Target, a DNA-packaging protein from Enterococcus (possibly a single domain of it): MLNRLEMIKQSLRIPYTDDDGLLVALDAASMEYVGNAVNSEAIGYQEDDLFVNATLLLTQYWYLNRGEAIADHIPVYVTSMIQQLRGKYA

Starting binder, a nanobody: ELQLVESGGGLVQAGGSLTVSCAASGDISRIVIMGWSRQAPGKERELVAEIYRGGSTDYADTVKGRFTISRDNAKNTLYLQMNSLKPEDTAMYYCAAYSISSRGGLVDHWGQGTQVTVSG

In silico complex, binder last:
């Protein structure tokens, strides 16, 4: 069973530990951002595959773009996942 | 908006110590990463140290064991304690912060820099 950090590193094909602190920080921020956008009072969304995937993709996005001010918004596919979660946990 | 103001730079003898500071103000609640970078004349800017929201830190190999990054959350101030300074540490030192925008992007912010000069 992979923890979130291992899943993130596997997805990004990162074989080293140099960025572990950064990835943990971005992962925590992604869960906070998505959770607040869905419904902070709802129960059970944290185990939902949509929530897990949205946060992992958002973490990946921030990691890959951390040194660039290219976009001041999240990718559309993450937004779409958030909207589905909002409908599911309304 | 998020603002970063560095201070504490100056002239120091080789082997000496100096602390530079970075005061963060404005929308600081969304900061995920803070750090220090430096740029010597004629060289590219390089990462010196970072501190993450959870408190963990990372350092460039060239400063490990000599420099310490820390943050005072009550004062929203980032510090870089520099010991055993070498002429090669001479550079403009920049404070940087990465924050989550209201639109969900990860946005970098930079201060104006503070000059550190190590005489050897």
């Amino acid at each position: 069973m992979l923890n979130r950090l291992e899943m993130i590193k596997q997805s990004l094909r990162i074989p080293y530990t140099d960025d572990d602190g950064l990835l943990v920080a971005l992962d925590a921020a992604s869960m906070e951002y998505v959770g607040n956008a869905v419904n902070s009072e709802a129960i059970g969304y944290q185990e939902d595959d949509l929530f897990v995937n949205a946060t992992l993709l958002l973490t990946q996005y921030w990691y890959l773009n951390r040194g660039e001010a290219i976009a001041d918004h999240i990718p559309v596919y993450v937004t779409s996942m958030i909207q589905q979660l909002r409908g599911k946990y309304a | 908006e998020l603002q970063l103001v560095e201070s504490g730079g100056g002239l120091v003898q080789a082997g000496g110590s100096l602390t530079v500071s970075c005061a963060a103000s404005g929308d600081i609640s969304r900061i995920v990463i803070m750090g220090w970078s430096r740029q010597a004349p004629g060289k590219e800017r390089e990462l010196v140290a970072e501190i993450y929201r959870g408190g963990s830190t990372d350092y460039a190999d060239t400063v490990k064991g000599r420099f310490t990054i820390s943050r005072d959350n009550a004062k929203n101030t980032l510090y870089l304690q520099m010991n055993s300074l070498k002429p090669e540490d001479t550079a403009m030192y920049y404070c940087a912060a990465y924050s989550i925008s209201s639109r969900g992007g990860l946005v970098d912010h930079w201060g104006q820099g503070t000059q550190v000069t190590v005489s050897g």

The site comprised a helical surface of the target, including Leu22, Ala25, Leu26, Ala29, Glu32, Tyr33, Tyr61 and Trp62, and loops around Asp18–Asp19 and Arg66–Ile74. Numbering is sequential along each chain rather than by an antibody scheme. All structures and outcomes were computed, and none was measured in a laboratory.

In the starting binder, Val32 and Ile33 of CDR1 and Tyr52 of CDR2 covered small and aliphatic target residues, while Arg53 formed a salt bridge with target Glu32. In CDR3, Ile100, Gly104 and Leu106 surrounded target Trp62, and Ser101 and Arg103 reached the target's Asp72–Ile74 segment.

In terms of predicted binding, the first variant, p.Asp58Lys with p.Tyr98Gln, was a large improvement over the starting design. In CDR2, Asp58 had only grazed target Asp18, whereas Lys58 formed a salt bridge with target Asp19. In CDR3, Gln98 packed against and hydrogen-bonded to target Arg66, which the tyrosine had scarcely reached. Arg66 also gained packing from binder Ile33 and a salt bridge with binder Glu50. A positive charge beside the acidic loop and better partners for the arginine may both have contributed. This variant became the working design.

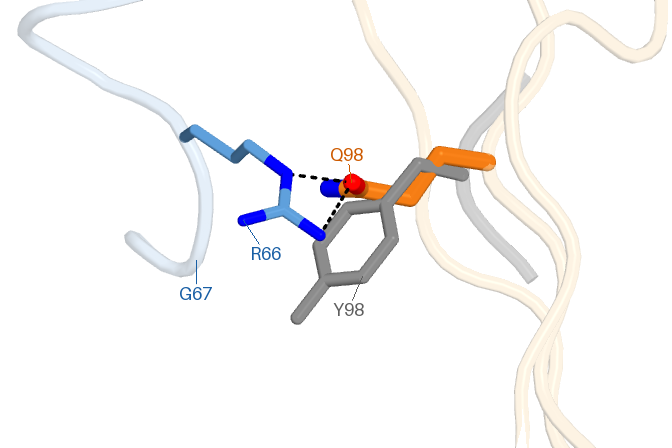
Binder p.Tyr98Gln beside target Arg66 and Gly67, with the old side chain gray, the new one orange and target residues blue. Each close-up shows one of several predicted models, with close polar atoms joined by dashes; a bond that most other predictions lack is treated as absent in the text.

With p.Gly104Tyr and p.Gly105Asp in CDR3, the modelled hold on the target loosened sharply. The Gly104 backbone had hydrogen-bonded to target Tyr33 and Trp62, while Gly105 had made only marginal contacts. The variant could not be placed reliably, so its contacts were unknown. Replacing two flexible glycines may have altered the loop's shape.

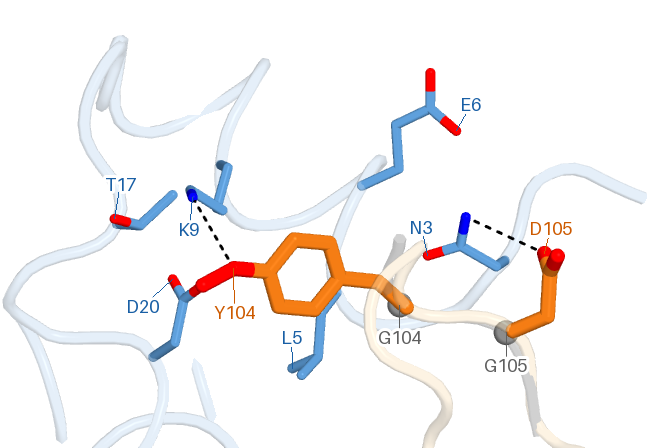
Binder p.Gly104Tyr and p.Gly105Asp, earlier binder superposed, with target residues including Leu5, Glu6 and Lys9.

The CDR2 mutations p.Tyr52Gly and p.Ser56Ala left the predicted hold far looser than in the working design. Tyr52 had lain across target Gly21, Leu22 and Ala25, whereas Ser56 had merely brushed Gly21. No dependable pose emerged. Glycine and alanine expose a flat patch of helix that suits an aromatic ring, making loss of the tyrosine a plausible cause.

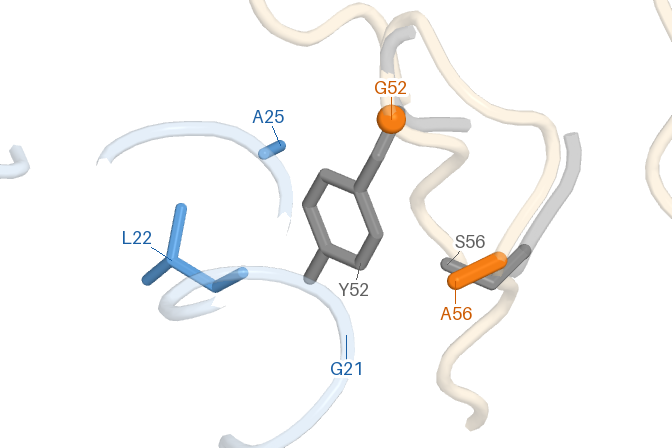
Binder p.Tyr52Gly and p.Ser56Ala with target Gly21, Leu22 and Ala25.

For computed binding, p.Tyr52Ala with p.Gly104Tyr was a large step backward from the working design. The pair removed the ring from the target helix and added bulk where the binder backbone had met target Tyr33 and Trp62. The binder's placement was uncertain, and either mutation could have been responsible.

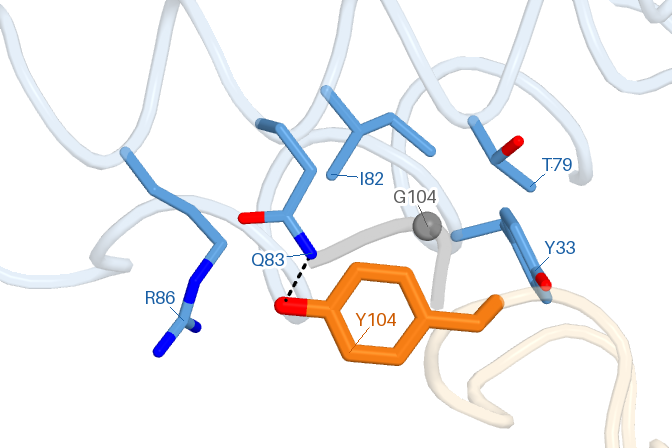
Binder p.Gly104Tyr, earlier binder superposed, with target Tyr33, Thr79, Ile82, Gln83 and Arg86.

With p.Arg53Trp and p.Arg103Glu, the expected hold loosened. Trp53 gave up the salt bridge to target Glu32 for a glancing contact with Ala25. Arg103 had rested on target Asp72 and His73; Glu103 kept the His73 contact and made a backbone hydrogen bond with target Ile74, but binder Ser101 lost its bond to Asp72. Removing two positive charges and adding a negative one probably suited this acidic surface poorly.

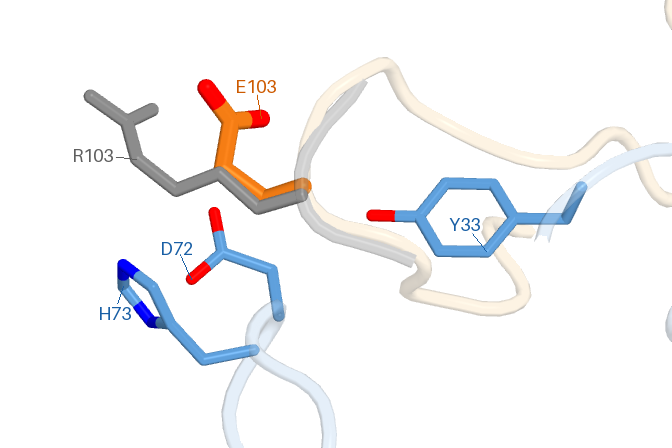
Binder p.Arg103Glu with target Tyr33, Asp72 and His73.

Together, p.Ile33Ser and p.Gly105Gln left the predicted hold about as it was. Binder Ile33 had packed against target Leu22 and Arg66, whereas serine only skimmed Arg66. Gln105 went well beyond the glycine's faint contacts, hydrogen-bonding to target Tyr61 and the backbone of Ala71 and His73 and resting on Ile70. Binder Arg53 gained packing against target Ala25, and binder Ser101 lost its bond to Asp72. Gains and losses may have cancelled, and neither mutation was carried forward from this variant.

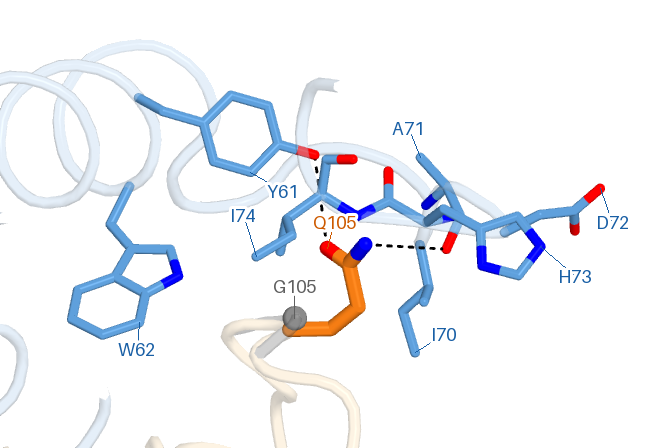
Binder p.Gly105Gln with target Tyr61, Trp62 and Ile70 through Ile74.

In terms of modelled binding, p.Tyr52Val with p.Gly104Glu was a major setback relative to the working design. No trustworthy pose was obtained. Although hydrophobic, valine may have been too short to cover target Gly21, Leu22 and Ala25, and glutamate introduced a charge where the binder backbone had approached two aromatic residues.

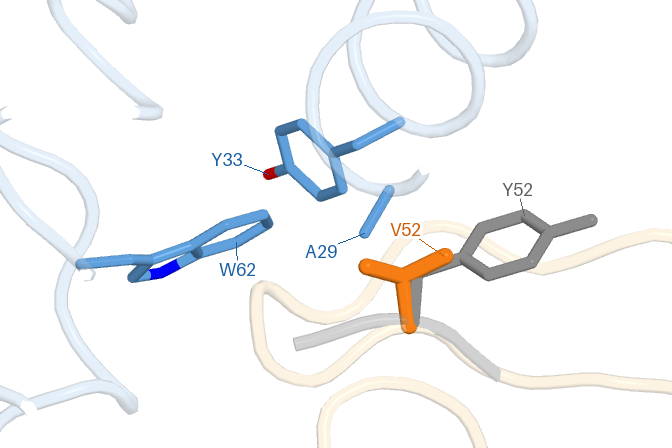
Binder p.Tyr52Val, earlier binder superposed, with target Ala29, Tyr33 and Trp62.

With p.Gly104Arg and p.Asp108Asn in CDR3, the computed hold was essentially unchanged. Position 104 exchanged its bonds to target Tyr33 and Trp62 for slight contact with Ala71 and Asp72, and position 108 brushed target Glu68 instead of Gly67. Binder Ile100 traded target Trp62 for Ala29 and Glu32, and binder Ile33 lost its packing. The contacts did not explain this tolerance, but a large residue at 104 was evidently possible. The working design was retained.

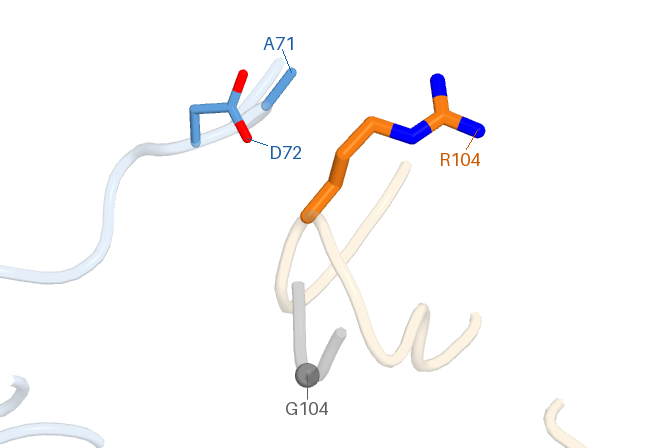
Binder p.Gly104Arg, earlier binder superposed, with target Ala71 and Asp72.

The pair p.Lys58Phe and p.Arg103Phe left the expected hold much looser than in the working design. Phe58 lost the salt bridge to target Asp19 and found no lasting contact. Phe103 kept target His73 and bonded to the Ile74 backbone, but both its packing against Asp72 and binder Ser101's bond to that residue disappeared. Neutral rings were presumably poor replacements for cations beside two aspartates.

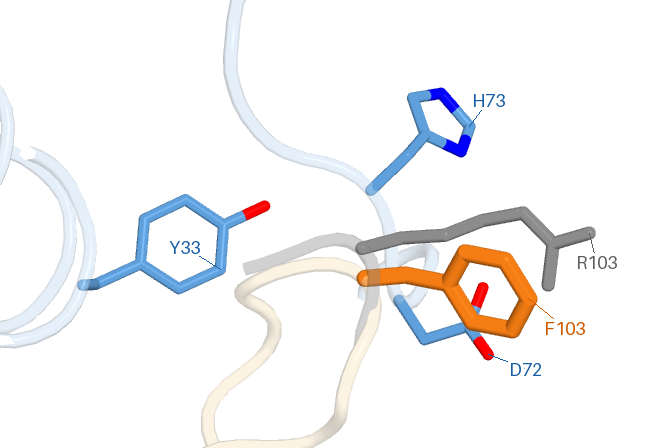
Binder p.Arg103Phe with target Tyr33, Asp72 and His73.

In predicted binding, p.Lys58Gly with p.Gln98Tyr was a large step backward. Gly58 had no side chain to pair with target Asp19. The restored Tyr98 hardly reached target Arg66, which lost the glutamine's hydrogen bond and its packing with binder Ile33. Most of the contacts gained in the first variant were thus undone.

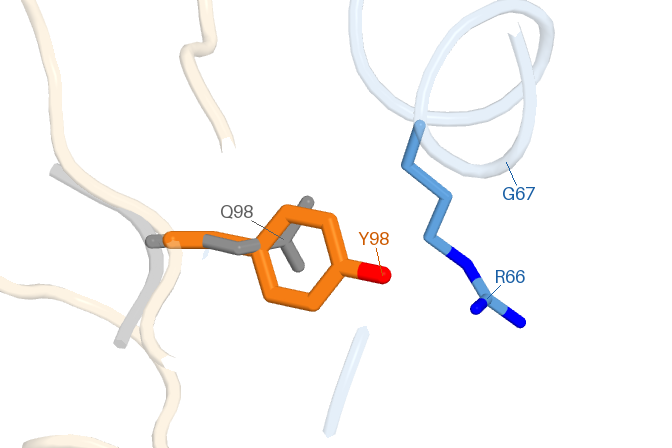
Binder p.Gln98Tyr with target Arg66 and Gly67.

With p.Lys58Glu and p.Gln98Tyr, the modelled hold loosened greatly. The salt bridge to target Asp19 gave way to a marginal, probably repulsive approach to Asp18. Tyr98 made no persistent contact, and binder Ile33 again parted from target Arg66. Because both positions changed, their contributions remained unresolved.

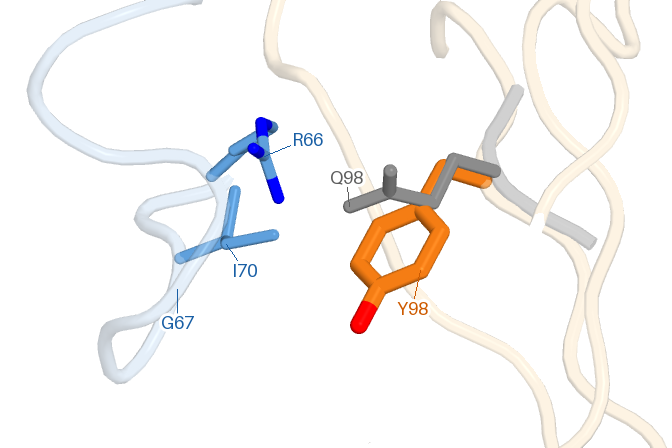
Binder p.Gln98Tyr with target Arg66, Gly67 and Ile70.

Combining p.Arg53Tyr and p.Gly104Ser left the computed hold looser than in the working design, and the binder sat differently on the target. Tyr53 lay against target Ala28 in place of the salt bridge to Glu32. Ser104 lacked the bonds to target Tyr33 and Trp62 and only grazed target Gln46, Glu47 and Val52. The lost interactions may have helped set the original orientation.

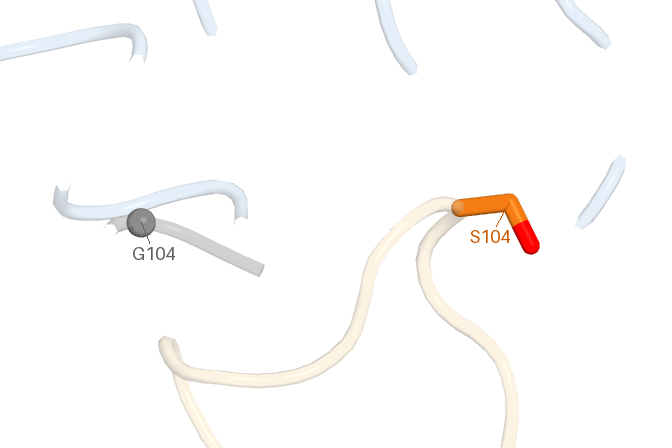
Binder p.Gly104Ser, earlier binder superposed, with no target residue near enough to draw.

For expected binding, p.Glu50Asn in CDR2 with p.Arg103Asn fell far behind the working design. Neutral Asn50 lost the salt bridge to target Arg66, and binder Ile33 and Gln98 lost their Arg66 contacts too. Asn103 no longer packed against target His73 but stayed on Asp72 and bonded to its backbone. The pattern suggested that Glu50 positioned Arg66 for its other partners, although that mutation was not tested alone.

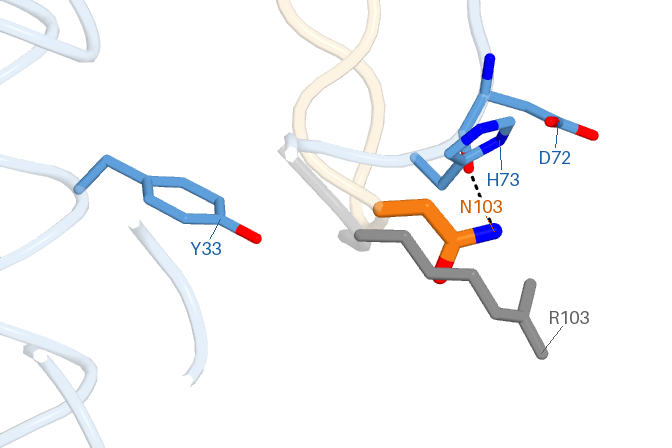
Binder p.Arg103Asn with target Tyr33, Asp72 and His73.

With p.Arg103Gly and p.Gly105Gln, the predicted hold tightened. Gly103 gave up packing against target Asp72 and His73 and only brushed Tyr33 and Ile74. Gln105 hydrogen-bonded to target Tyr61 and the backbone of Ala71 and His73, and packed against Tyr61, Ile70 and Ile74. Binder Ile33 lost its Arg66 contact and Ser101 its Asp72 bond. An amide that both donates and accepts hydrogen bonds plausibly suited this target loop. Unlike the earlier Gln105 variant, this one kept binder Ile33 and added a flexible glycine, either of which might explain the difference. It became the working design.

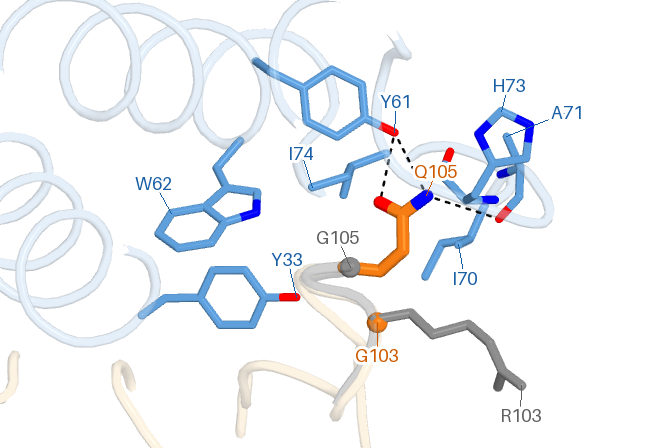
Binder p.Gly105Gln and p.Arg103Gly with target residues including Tyr33, Tyr61, Ile70, Ala71, His73 and Ile74.

The mutations p.Tyr52Asn and p.Ser56Gly left the modelled hold far looser than in the new working design, and the pose was indeterminate. Ser56 had made little contact, so the likelier cause was that a small polar side chain could not replace the ring over target Gly21, Leu22 and Ala25.

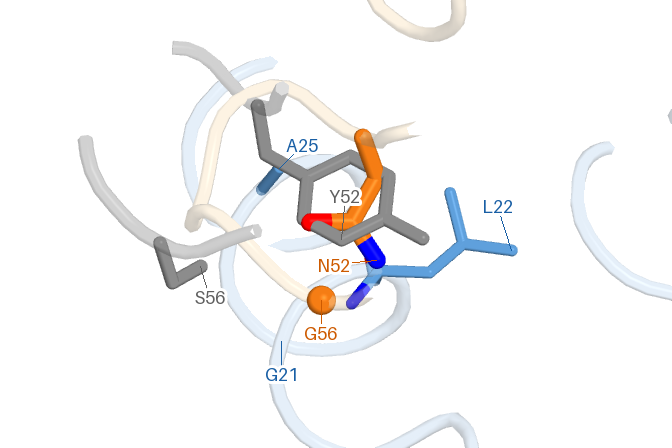
Binder p.Tyr52Asn and p.Ser56Gly with target Gly21, Leu22 and Ala25.

In terms of computed binding, p.Gly104Trp with p.Leu106Val was a large step backward, and no reliable placement was found. Leu106 had nestled against target Leu26, Trp62 and Arg66, which the shorter valine may have failed to span. Tryptophan may also have disrupted the backbone bonds from position 104 to target Tyr33 and Trp62.

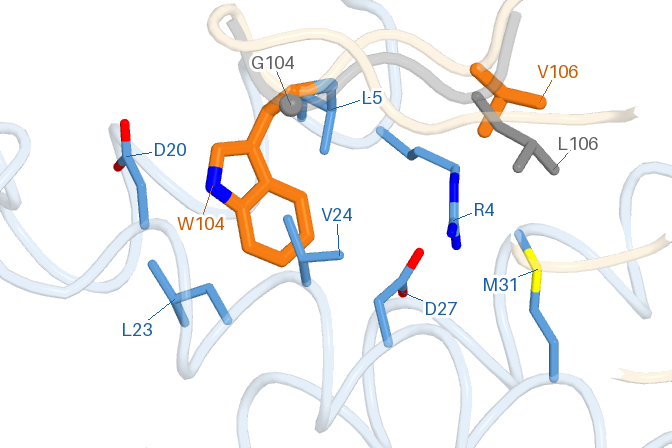
Binder p.Gly104Trp and p.Leu106Val, earlier binder superposed, with target residues including Leu23, Val24, Asp27 and Met31.

The best design overall carried p.Asp58Lys, p.Tyr98Gln, p.Arg103Gly and p.Gly105Gln. Its interface was modelled with confidence, and it was predicted to bind far better than the starting nanobody.

Final sequence: ELQLVESGGGLVQAGGSLTVSCAASGDISRIVIMGWSRQAPGKERELVAEIYRGGSTKYADTVKGRFTISRDNAKNTLYLQMNSLKPEDTAMYYCAAQSISSGGQLVDHWGQGTQVTVSG

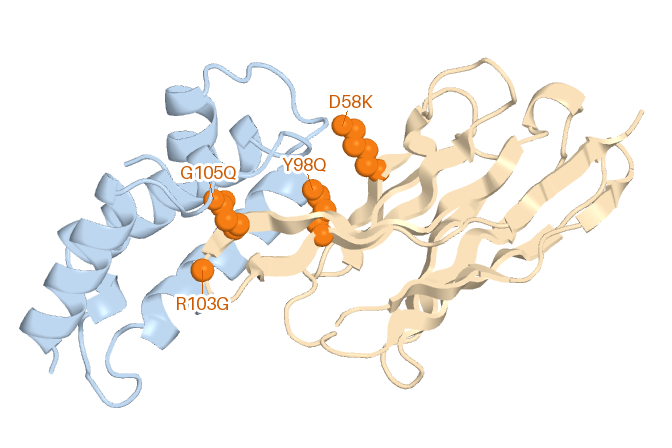
The whole final complex, with the target pale blue, the binder pale orange and side chains differing from the start as orange spheres.

The predictions favored a hydrophobic core accompanied by matched charges. The core consisted of an aromatic ring at binder position 52 over target Gly21, Leu22 and Ala25, together with the aliphatic binder residues Val32, Ile33, Ile100 and Leu106. Positive side chains at binder positions 53 and 58 met target Glu32 and Asp19, while an acid at 50 and an amide at 98 engaged target Arg66. Within CDR3, the favored arrangement combined Gly103 with Gln105, which reached target Tyr61 and the Ile70–Ile74 loop. The backbones of binder Ser102 and Gly104 bonded to target Tyr33, and the latter also to Trp62, whereas the bond from binder Ser101 to target Asp72 was dispensable.

The predictions disfavored variants that shrank binder Tyr52 or Leu106, removed the charge at 50, 53 or 58, or restored tyrosine at 98. Glycine was the safest residue at 104, where only the variant with arginine held level. Because every variant carried two mutations, these preferences for individual positions remain inferences.